Biochemist: The target is a DUF2188 domain-containing protein: MSIFATITDLSSGEVIERLGPFESATEGRTACAKAAGAVLMWQRAGYSWEAKEGGRVYQVPRDTVLEPEQE

The starting binder is a nanobody, numbered sequentially rather than by an antibody scheme: QVQLQESGGGLVQAGGSLRLSCAASGTSSRIYSAGWYRQAPGKERELVAGITSLGFTFYADSVKGRFTISRDNAKNTVYLQMNSLKPEDTAVYYCAVNLEDVDRPDDLPLYWGQGTQVTVSS

This is the structural model for those sequences.
């Protein structure tokens, strides 16, 4: 499985960087935290995990077939 | 029901130490990643220390060398050891955790603690 993480500038919406490939979402999320220099708190955003820190948005695709999260 | 139990706060003199704990209970889910945040009156909440699922740690510059984050996976608990405390460390401290959902292995719900007061007197 090849996963790429995306770093986006929060204010402009422009993609700053893509990280990868990774074998898992966990590797992608870890790489994002290293890039941020901070632990990231992840929330589901559709088909991706999303975290916001330092004026940036970090996104990592989910590992499995996606279904909407029940409340 | 998932519950985060924060403890270990209080009043301490400058130079002293406190150990904060944040235990997740009411679930078979395990802590994936965790962070300690603090907020003083009139200031924005800031990340103080964090630990990732692979065990990497991060610290704010203001606390490096004084604070240590750790985890005990068997107890589903994260700790913040705070040494050499200063009056400027006075704040409400919050733990935040992403839990790995056993029933949905690709789900990482986020939970926040209620906060615990730390007051450092000079």
């Amino acid at each position: 499985m090849s996963i790429f993480a995306t770093i986006t500038d929060l204010s402009s919406g422009e993609v700053i960087e893509r990280l990868g490939p990774f074998e898992s979402a966990t590797e992608g999320r870890t790489a994002c935290a290293k890039a941020a220099g901070a632990v990231l708190m992840w929330q589901r955003a559709g088909y991706s995990w999303e975290a916001k820190e330092g004026g940036r948005v970090y996104q990592v695709p989910r590992d499995t077939v996606l279904e909407p999260e029940q409340e | 029901q998932v519950q985060l139990q924060e403890s270990g706060g209080g009043l301490v003199q400058a130079g002293g130490s406190l150990r904060l704990s944040c235990a997740a209970s009411g679930t078979s889910s395990r802590i994936y990643s965790a962070g300690w945040y603090r907020q003083a009156p009139g200031k924005e909440r800031e990340l103080v220390a964090g630990i990732t699922s692979l065990g990497f740690t991060f610290y704010a510059d203001s606390v490096k060398g004084r604070f240590t984050i750790s985890r005990d996976n068997a107890k589903n608990t994260v700790y913040l050891q705070m040494n050499s405390l200063k009056p400027e460390d006075t704040a409400v401290y919050y733990c935040a955790v992403n839990l790995e959902d056993v029933d949905r292995p690709d789900d990482l719900p986020l939970y926040w603690g209620q906060g615990t007061q730390v007051t450092v007197s000079s």

Where do they meet?

Structural biologist: The target site includes helical residues Thr26, Arg29, Thr30 and Lys34, a loop from Gly37 to Trp42, and strand residues Gln43, Arg44, Trp49 and Glu53. Every structure and outcome here is computed from modeled complexes, not measured.

Biochemist: What does the binder mutation Asn98Glu do?

Structural biologist: Asn98, in CDR3, lies against the target's Trp42 and hydrogen-bonds to its backbone. Predicted affinity decreases sharply, and the model cannot place the mutant reliably. Glutamate is longer, charged and lacks the amide's hydrogen-bond donor, any of which could spoil that contact.

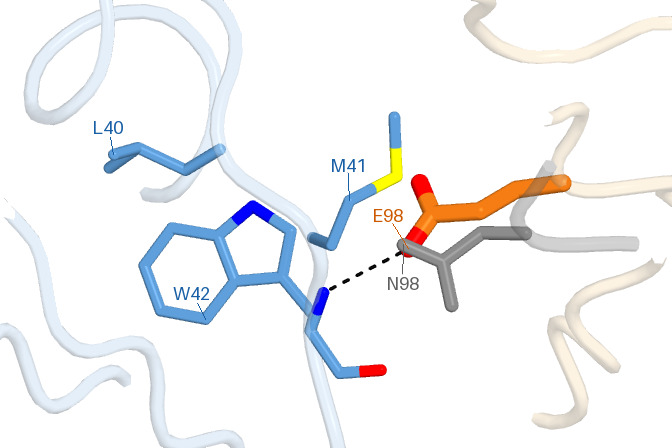
Asn98Glu beside the target's Leu40, Met41 and Trp42, with the old side chain gray, the new one orange and target residues blue. Dashes in these pictures mark polar contacts in a single prediction; the description keeps to bonds found in a majority of the models.

Biochemist: And Pro109Thr?

Structural biologist: This CDR3 proline has no stable target contact. The mutant comes out ahead in the prediction and becomes the parent sequence. Threonine makes none either, but the binder's Asn98 gains the target's Met41 and its Arg104 pairs with Glu67, while its Tyr32, Leu54 and Phe56 lose helix contacts. Removing proline may let CDR3 settle differently.

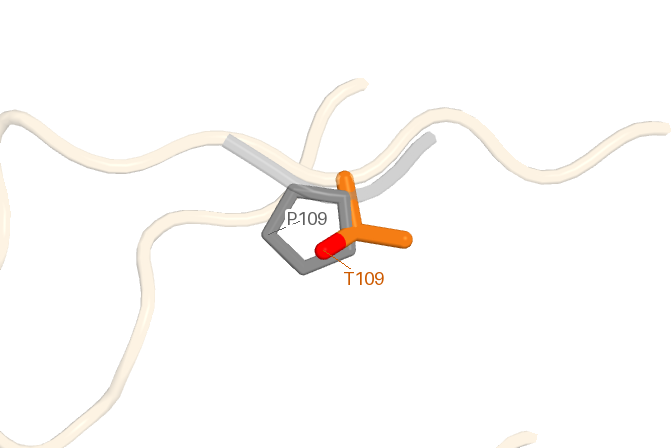
Pro109Thr, with no target residue close enough to draw.

Biochemist: What about Ala34Gly/Asn98Gln?

Structural biologist: Ala34, in CDR1, grazes the target's Val39 and Met41, while Asn98 holds Met41 and Trp42. By the model, this mutant is far less likely to bind, and its position is uncertain. Glutamine may be too long for the backbone hydrogen bond, though glycine could also be responsible.

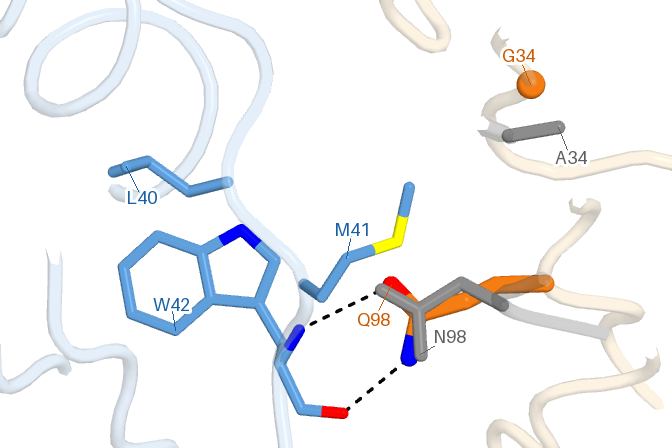
Ala34Gly/Asn98Gln near the target's Leu40, Met41 and Trp42.

Biochemist: How does Arg104Met fare?

Structural biologist: Arg104, in CDR3, forms that salt bridge with the target's Glu67. Predicted affinity is essentially unchanged, so arginine stays. Methionine finds no lasting partner, and the binder's Asp107 leaves the target's Trp49. The bridge appears dispensable, as exposed ion pairs often are.

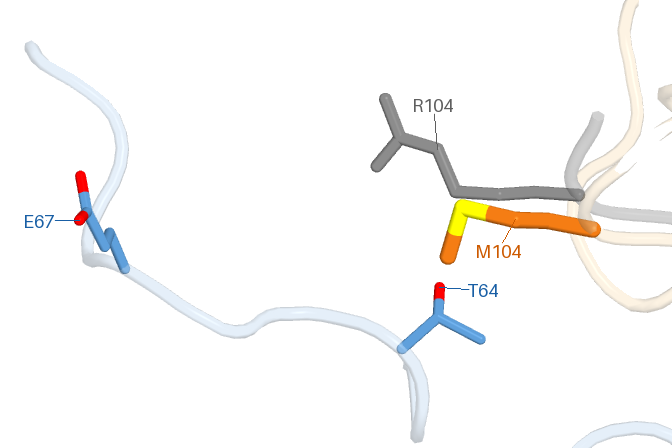
Arg104Met near the target's Thr64 and Glu67.

Biochemist: And Tyr32Arg/Gly50Ile?

Structural biologist: Tyr32, in CDR1, brushes the target's Thr26, Arg29, Thr30 and Trp42; Gly50, in CDR2, just reaches Val39. The pair comes out far behind in the prediction, with no dependable binding mode. Arginine could repel Arg29, or isoleucine could crowd Val39; the effects cannot be separated.

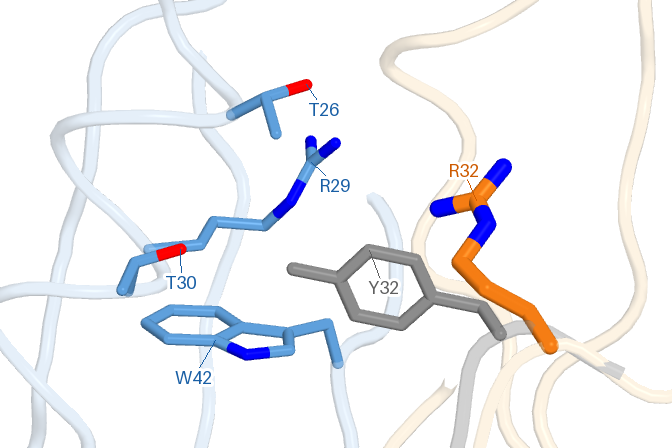
Tyr32Arg, laid onto the parent's pose, near the target's Thr26, Arg29, Thr30 and Trp42.

Biochemist: What happens with Asp106Tyr?

Structural biologist: Asp106, in CDR3, hydrogen-bonds through its backbone to the target's Arg29 and sits near the like-charged Asp63. Predicted affinity decreases greatly. Tyrosine only skims the target's Trp49, and the Arg29 bond goes. The binder's Asp107 and Leu108 lose Trp49 and Trp42 respectively, although its CDR1 and CDR2 regain helix contacts. The bulky ring may displace CDR3.

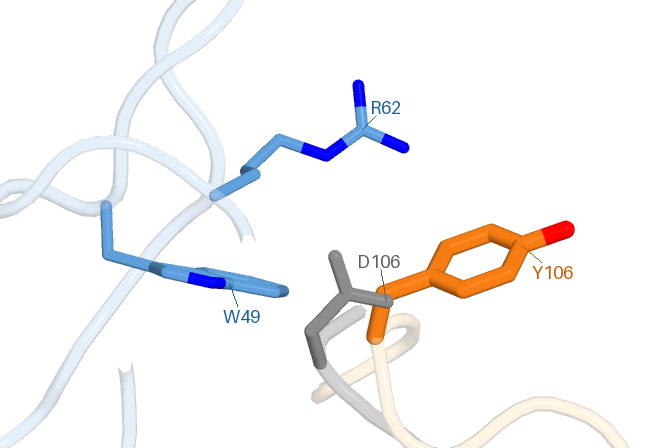
Asp106Tyr near the target's Trp49 and Arg62, with the old binder laid onto the new pose.

Biochemist: And the smaller side chains of Asn98Ser/Asp106Ala?

Structural biologist: These replace the residues hydrogen-bonded to the target's Trp42 and Arg29. The model makes binding much less likely and settles on no clear arrangement. Serine may be too short to reach the Trp42 backbone, but alanine's share is unknown.

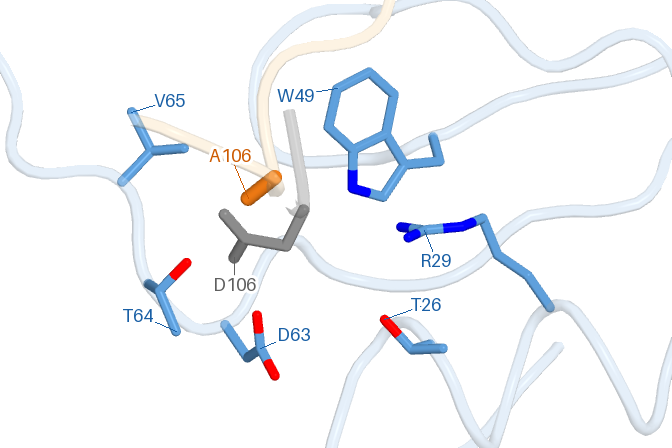
Asp106Ala among the target's Thr26, Arg29, Trp49 and Asp63.

Biochemist: What does Leu110Arg do?

Structural biologist: Leu110, late in CDR3, rests against the target's Met41 and Gln43. Arginine puts the mutant far behind in the prediction, without a trustworthy placement. Leucine probably shelters the greasy methionine, a role poorly suited to a long, charged side chain.

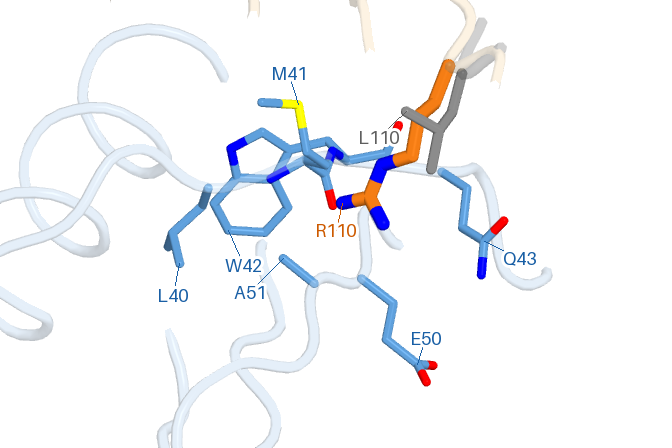
Leu110Arg, laid onto the parent's pose, near the target's Met41, Trp42 and Gln43.

Biochemist: How about Ala34Ile/Leu108Ile?

Structural biologist: Ala34 lightly touches the target's Val39 and Met41, and Leu108, in CDR3, nestles among Arg29, Trp42 and Trp49. The prediction comes out about level, so neither mutation is kept. Both isoleucines preserve those contacts, and Ile108 adds a backbone hydrogen bond to Trp49. The binder's Asp106 gains the target's Ala25 and Thr26, while the Glu67 bridge disappears. A similar hydrophobe seems acceptable at 108.

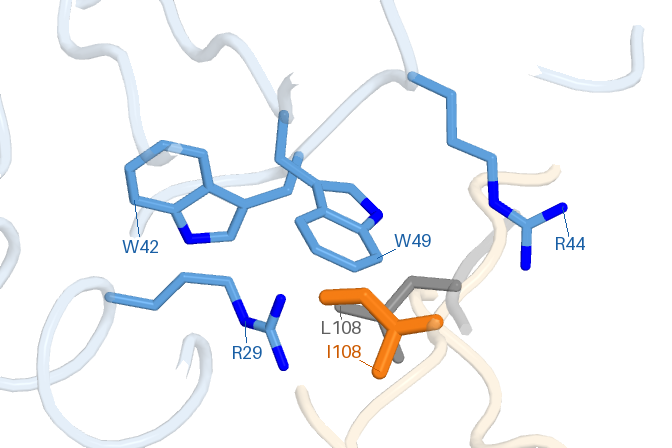
Leu108Ile among the target's Arg29, Trp42, Arg44 and Trp49.

Biochemist: And Asn98Leu/Asp106Thr?

Structural biologist: Asn98 bonds to the target's Trp42 backbone, and Asp106 to Arg29. Predicted affinity decreases steeply, and no convincing complex emerges. Leucine is roughly asparagine's size, but its side chain cannot hydrogen-bond. That is a plausible cause, although threonine may contribute.

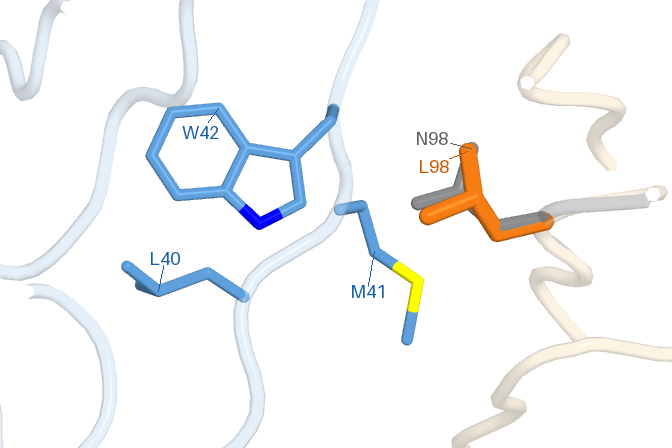
Asn98Leu, laid onto the parent's pose, beside the target's Leu40, Met41 and Trp42.

Biochemist: What about Leu108Arg?

Structural biologist: Leu108 sits between the target's Arg29, Trp42 and Trp49. This mutant is far less likely to bind, according to the model, which cannot position it with confidence. Arginine presumably fits the aromatic patch poorly and brings positive charge close to Arg29.

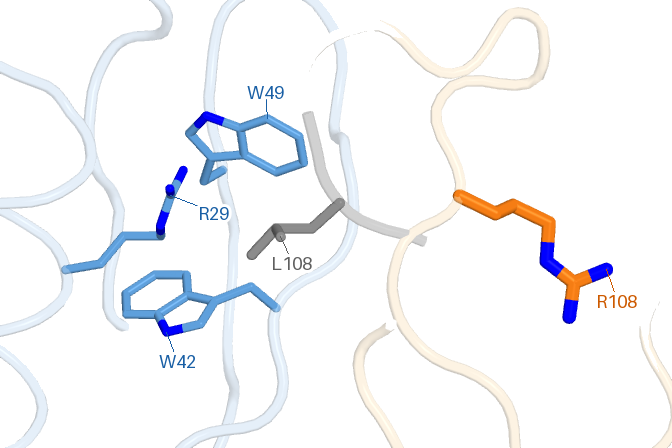
Leu108Arg, laid onto the parent's pose, among the target's Arg29, Trp42 and Trp49.

Biochemist: And Tyr32Asp?

Structural biologist: Tyr32 has only glancing contact with the target's helix and Trp42. The mutant comes out behind in the prediction. Aspartate engages nothing consistently. The binder's Asp106 gains a salt bridge to the target's Arg29, but its Asn98, Asp107 and Leu108 lose Met41, Trp49 and Trp42 respectively. The tyrosine ring may help support CDR3.

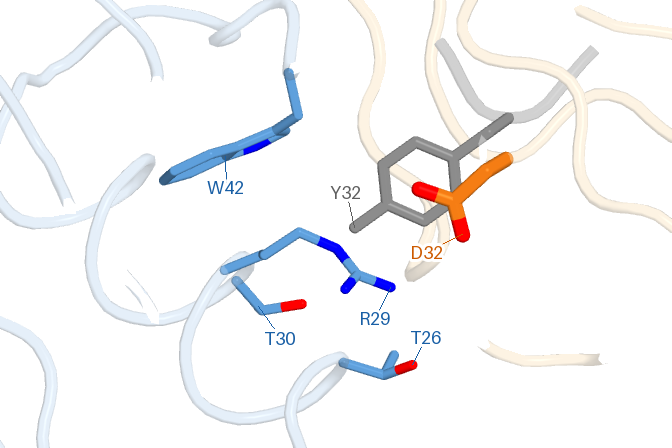
Tyr32Asp near the target's Thr26, Arg29, Thr30 and Trp42.

Biochemist: What does Phe58Asn/Asp106Gly do?

Structural biologist: Phe58, in CDR2, covers the target's Gly37 and Ala38, while Asp106 bonds to Arg29 near Asp63. Predicted affinity increases, and both mutations enter the parent sequence. Asn58 keeps Ala38 and adds a hydrogen bond to the Val39 backbone. Gly106 retains the backbone bond to Arg29 without the charge beside Asp63. Either could explain the gain, which comes despite lost contacts with the target's Glu67 and, from binder Asp107, Trp49.

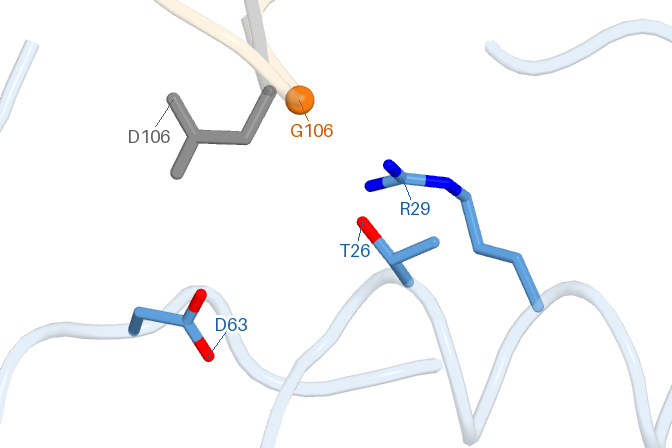
Asp106Gly near the target's Thr26, Arg29 and Asp63.

Biochemist: And Ser33Glu/Gly50Ala?

Structural biologist: Ser33, in CDR1, skirts the target's Val39, Leu40 and Met41, and Gly50 grazes Val39. By the model, the mutant is less likely to bind. Yet Glu33 reaches Met41 and the Trp42 backbone, and Ala50 meets Val39 and Met41. Among other changes, the binder's Ala96 and Asn98 lose Met41, and its Leu47 loses Glu53. The new contacts may displace more useful ones.

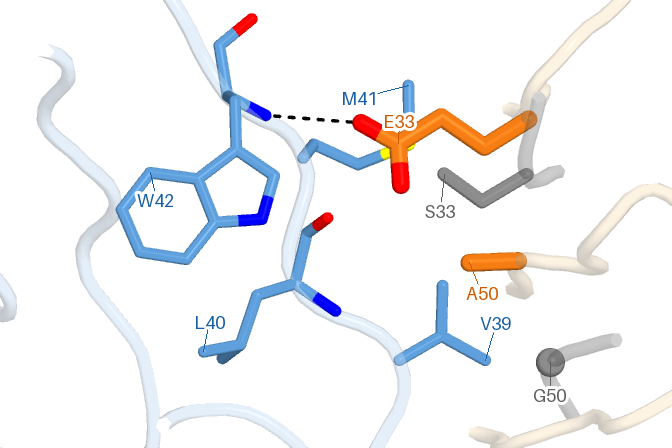
Ser33Glu/Gly50Ala along the target's Val39, Leu40, Met41 and Trp42.

Biochemist: How does Asn58Asp fare?

Structural biologist: Asn58 touches the target's Ala38 and bonds to the Val39 backbone. A large decrease in predicted affinity follows, and the binding mode becomes uncertain. Aspartate has nearly the same shape but cannot donate to a backbone carbonyl. Since uncharged phenylalanine is tolerated here, the negative charge may be the bigger problem.

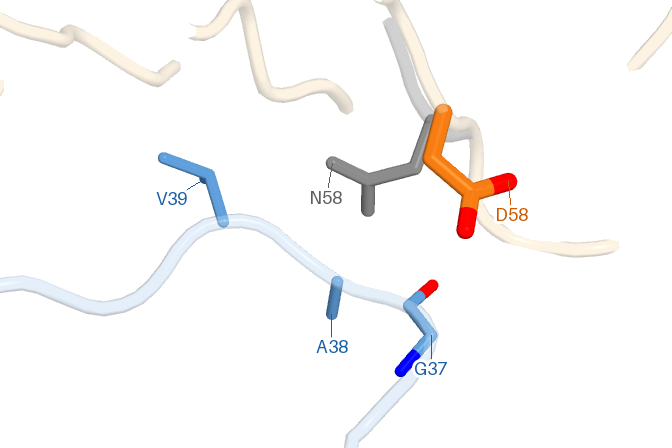
Asn58Asp, laid onto the parent's pose, beside the target's Gly37, Ala38 and Val39.

Biochemist: And Ala96Glu?

Structural biologist: Ala96, at the base of CDR3, contacts the target's Met41. The mutant lands well behind in the prediction. Glutamate still touches Met41, but the binder shifts, and its framework residues Tyr37 and Leu47 lose Met41 and Glu53 respectively. This hydrophobic spot probably accommodates neither the extra length nor the charge.

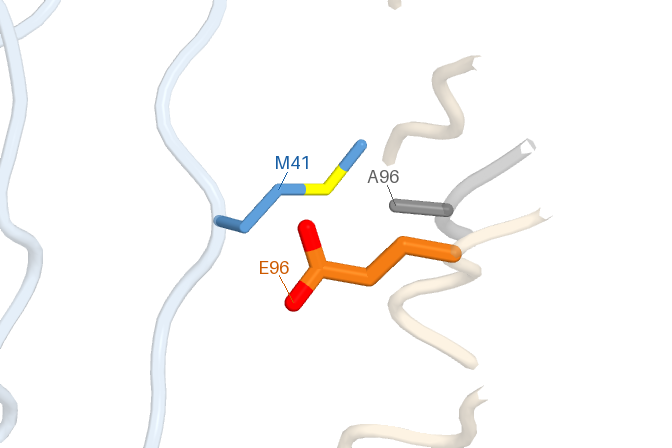
Ala96Glu beside the target's Met41.

Biochemist: What about Thr52Asp/Leu108Ala?

Structural biologist: Thr52, in CDR2, just brushes the target's Val39, while Leu108 contacts Arg29, Trp42 and Trp49. Binding becomes much less likely in the model. The binder moves, Asp52 meets Val39, and Ala108 has no stable partner; the binder's Ala96 also leaves Met41. Alanine is probably too small for the tryptophan patch, though aspartate may share responsibility.

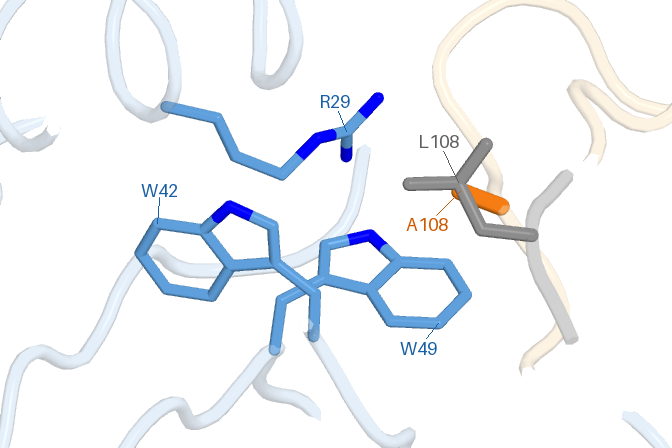
Leu108Ala among the target's Arg29, Trp42 and Trp49.

Biochemist: And Asp103Tyr?

Structural biologist: Asp103, in CDR3, makes no consistent target contact. Predicted affinity increases, so tyrosine joins the parent sequence. It has no steady partner either, and the only gain is the binder's Thr52 settling against the target's Val39. The contacts do not really explain this result.

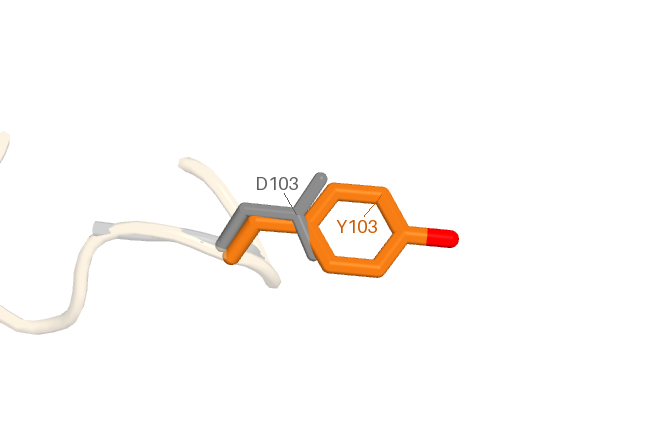
Asp103Tyr, with no target residue close enough to draw.

Biochemist: What does Leu108Glu do?

Structural biologist: Leu108 contacts the target's Arg29, Trp42 and Trp49, and its backbone now bonds to Arg44. The mutant comes out far behind in the prediction. Glutamate holds none of these, and the binder shifts: its Tyr32 moves onto the helix, while its Gly106 loses Arg29. With either charge disfavored and isoleucine tolerated, hydrophobic fit seems to matter here.

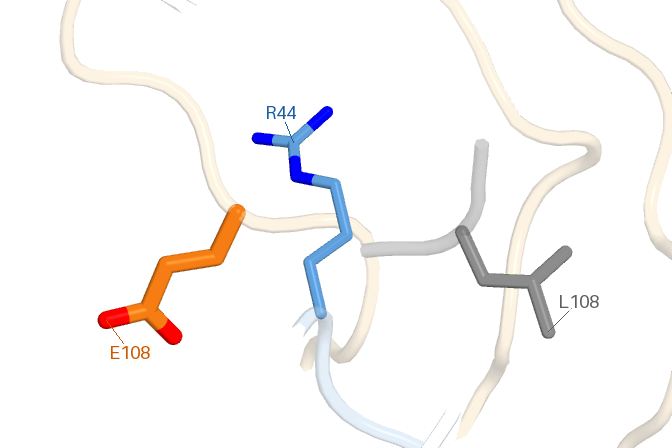
Leu108Glu near the target's Arg44, with the old binder laid onto the new pose.

Biochemist: Which design is best overall?

Structural biologist: The one carrying Phe58Asn/Asp103Tyr/Asp106Gly/Pro109Thr, which comes out far ahead of the start in the prediction and has a confidently modeled interface: QVQLQESGGGLVQAGGSLRLSCAASGTSSRIYSAGWYRQAPGKERELVAGITSLGFTNYADSVKGRFTISRDNAKNTVYLQMNSLKPEDTAVYYCAVNLEDVYRPGDLTLYWGQGTQVTVSS

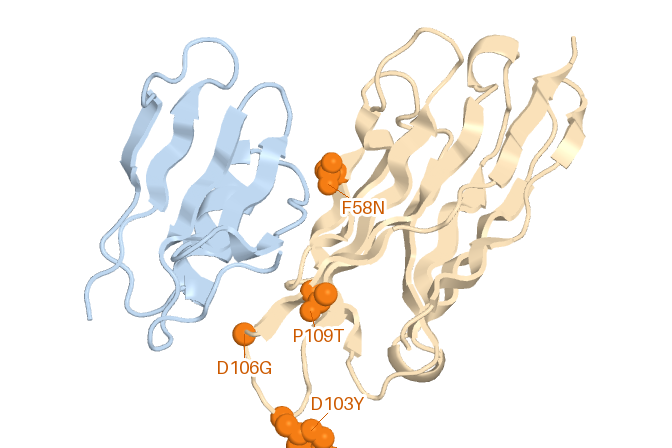
The whole final complex, target pale blue and binder pale orange, with side chains that differ from the start as orange spheres.

Biochemist: So what does this target want from a binder?

Structural biologist: The predictions favor hydrophobic cover combined with backbone hydrogen bonds. The target's Met41 is enclosed by the binder's Tyr37, small Ala96 and Leu110, and its Val39 by Leu47 and Thr52. Its Arg29, Trp42 and Trp49 patch suits leucine or isoleucine at binder position 108.

The binder's Asn98 bonds to the target's Trp42 backbone, and every mutant replacing it falls far behind in the prediction, though most carry another mutation. Asparagine at 58, bonding to the Val39 backbone, is favored together with glycine at 106, whose backbone meets Arg29. The binder's Asp107 adds a salt bridge to the target's Arg44, while Thr109 and Tyr103 seem to help indirectly.

The predictions argue against aspartate at binder positions 32 and 58, glutamate at 96 and 98, either charge at 108, arginine at 110, and a bulky ring at 106.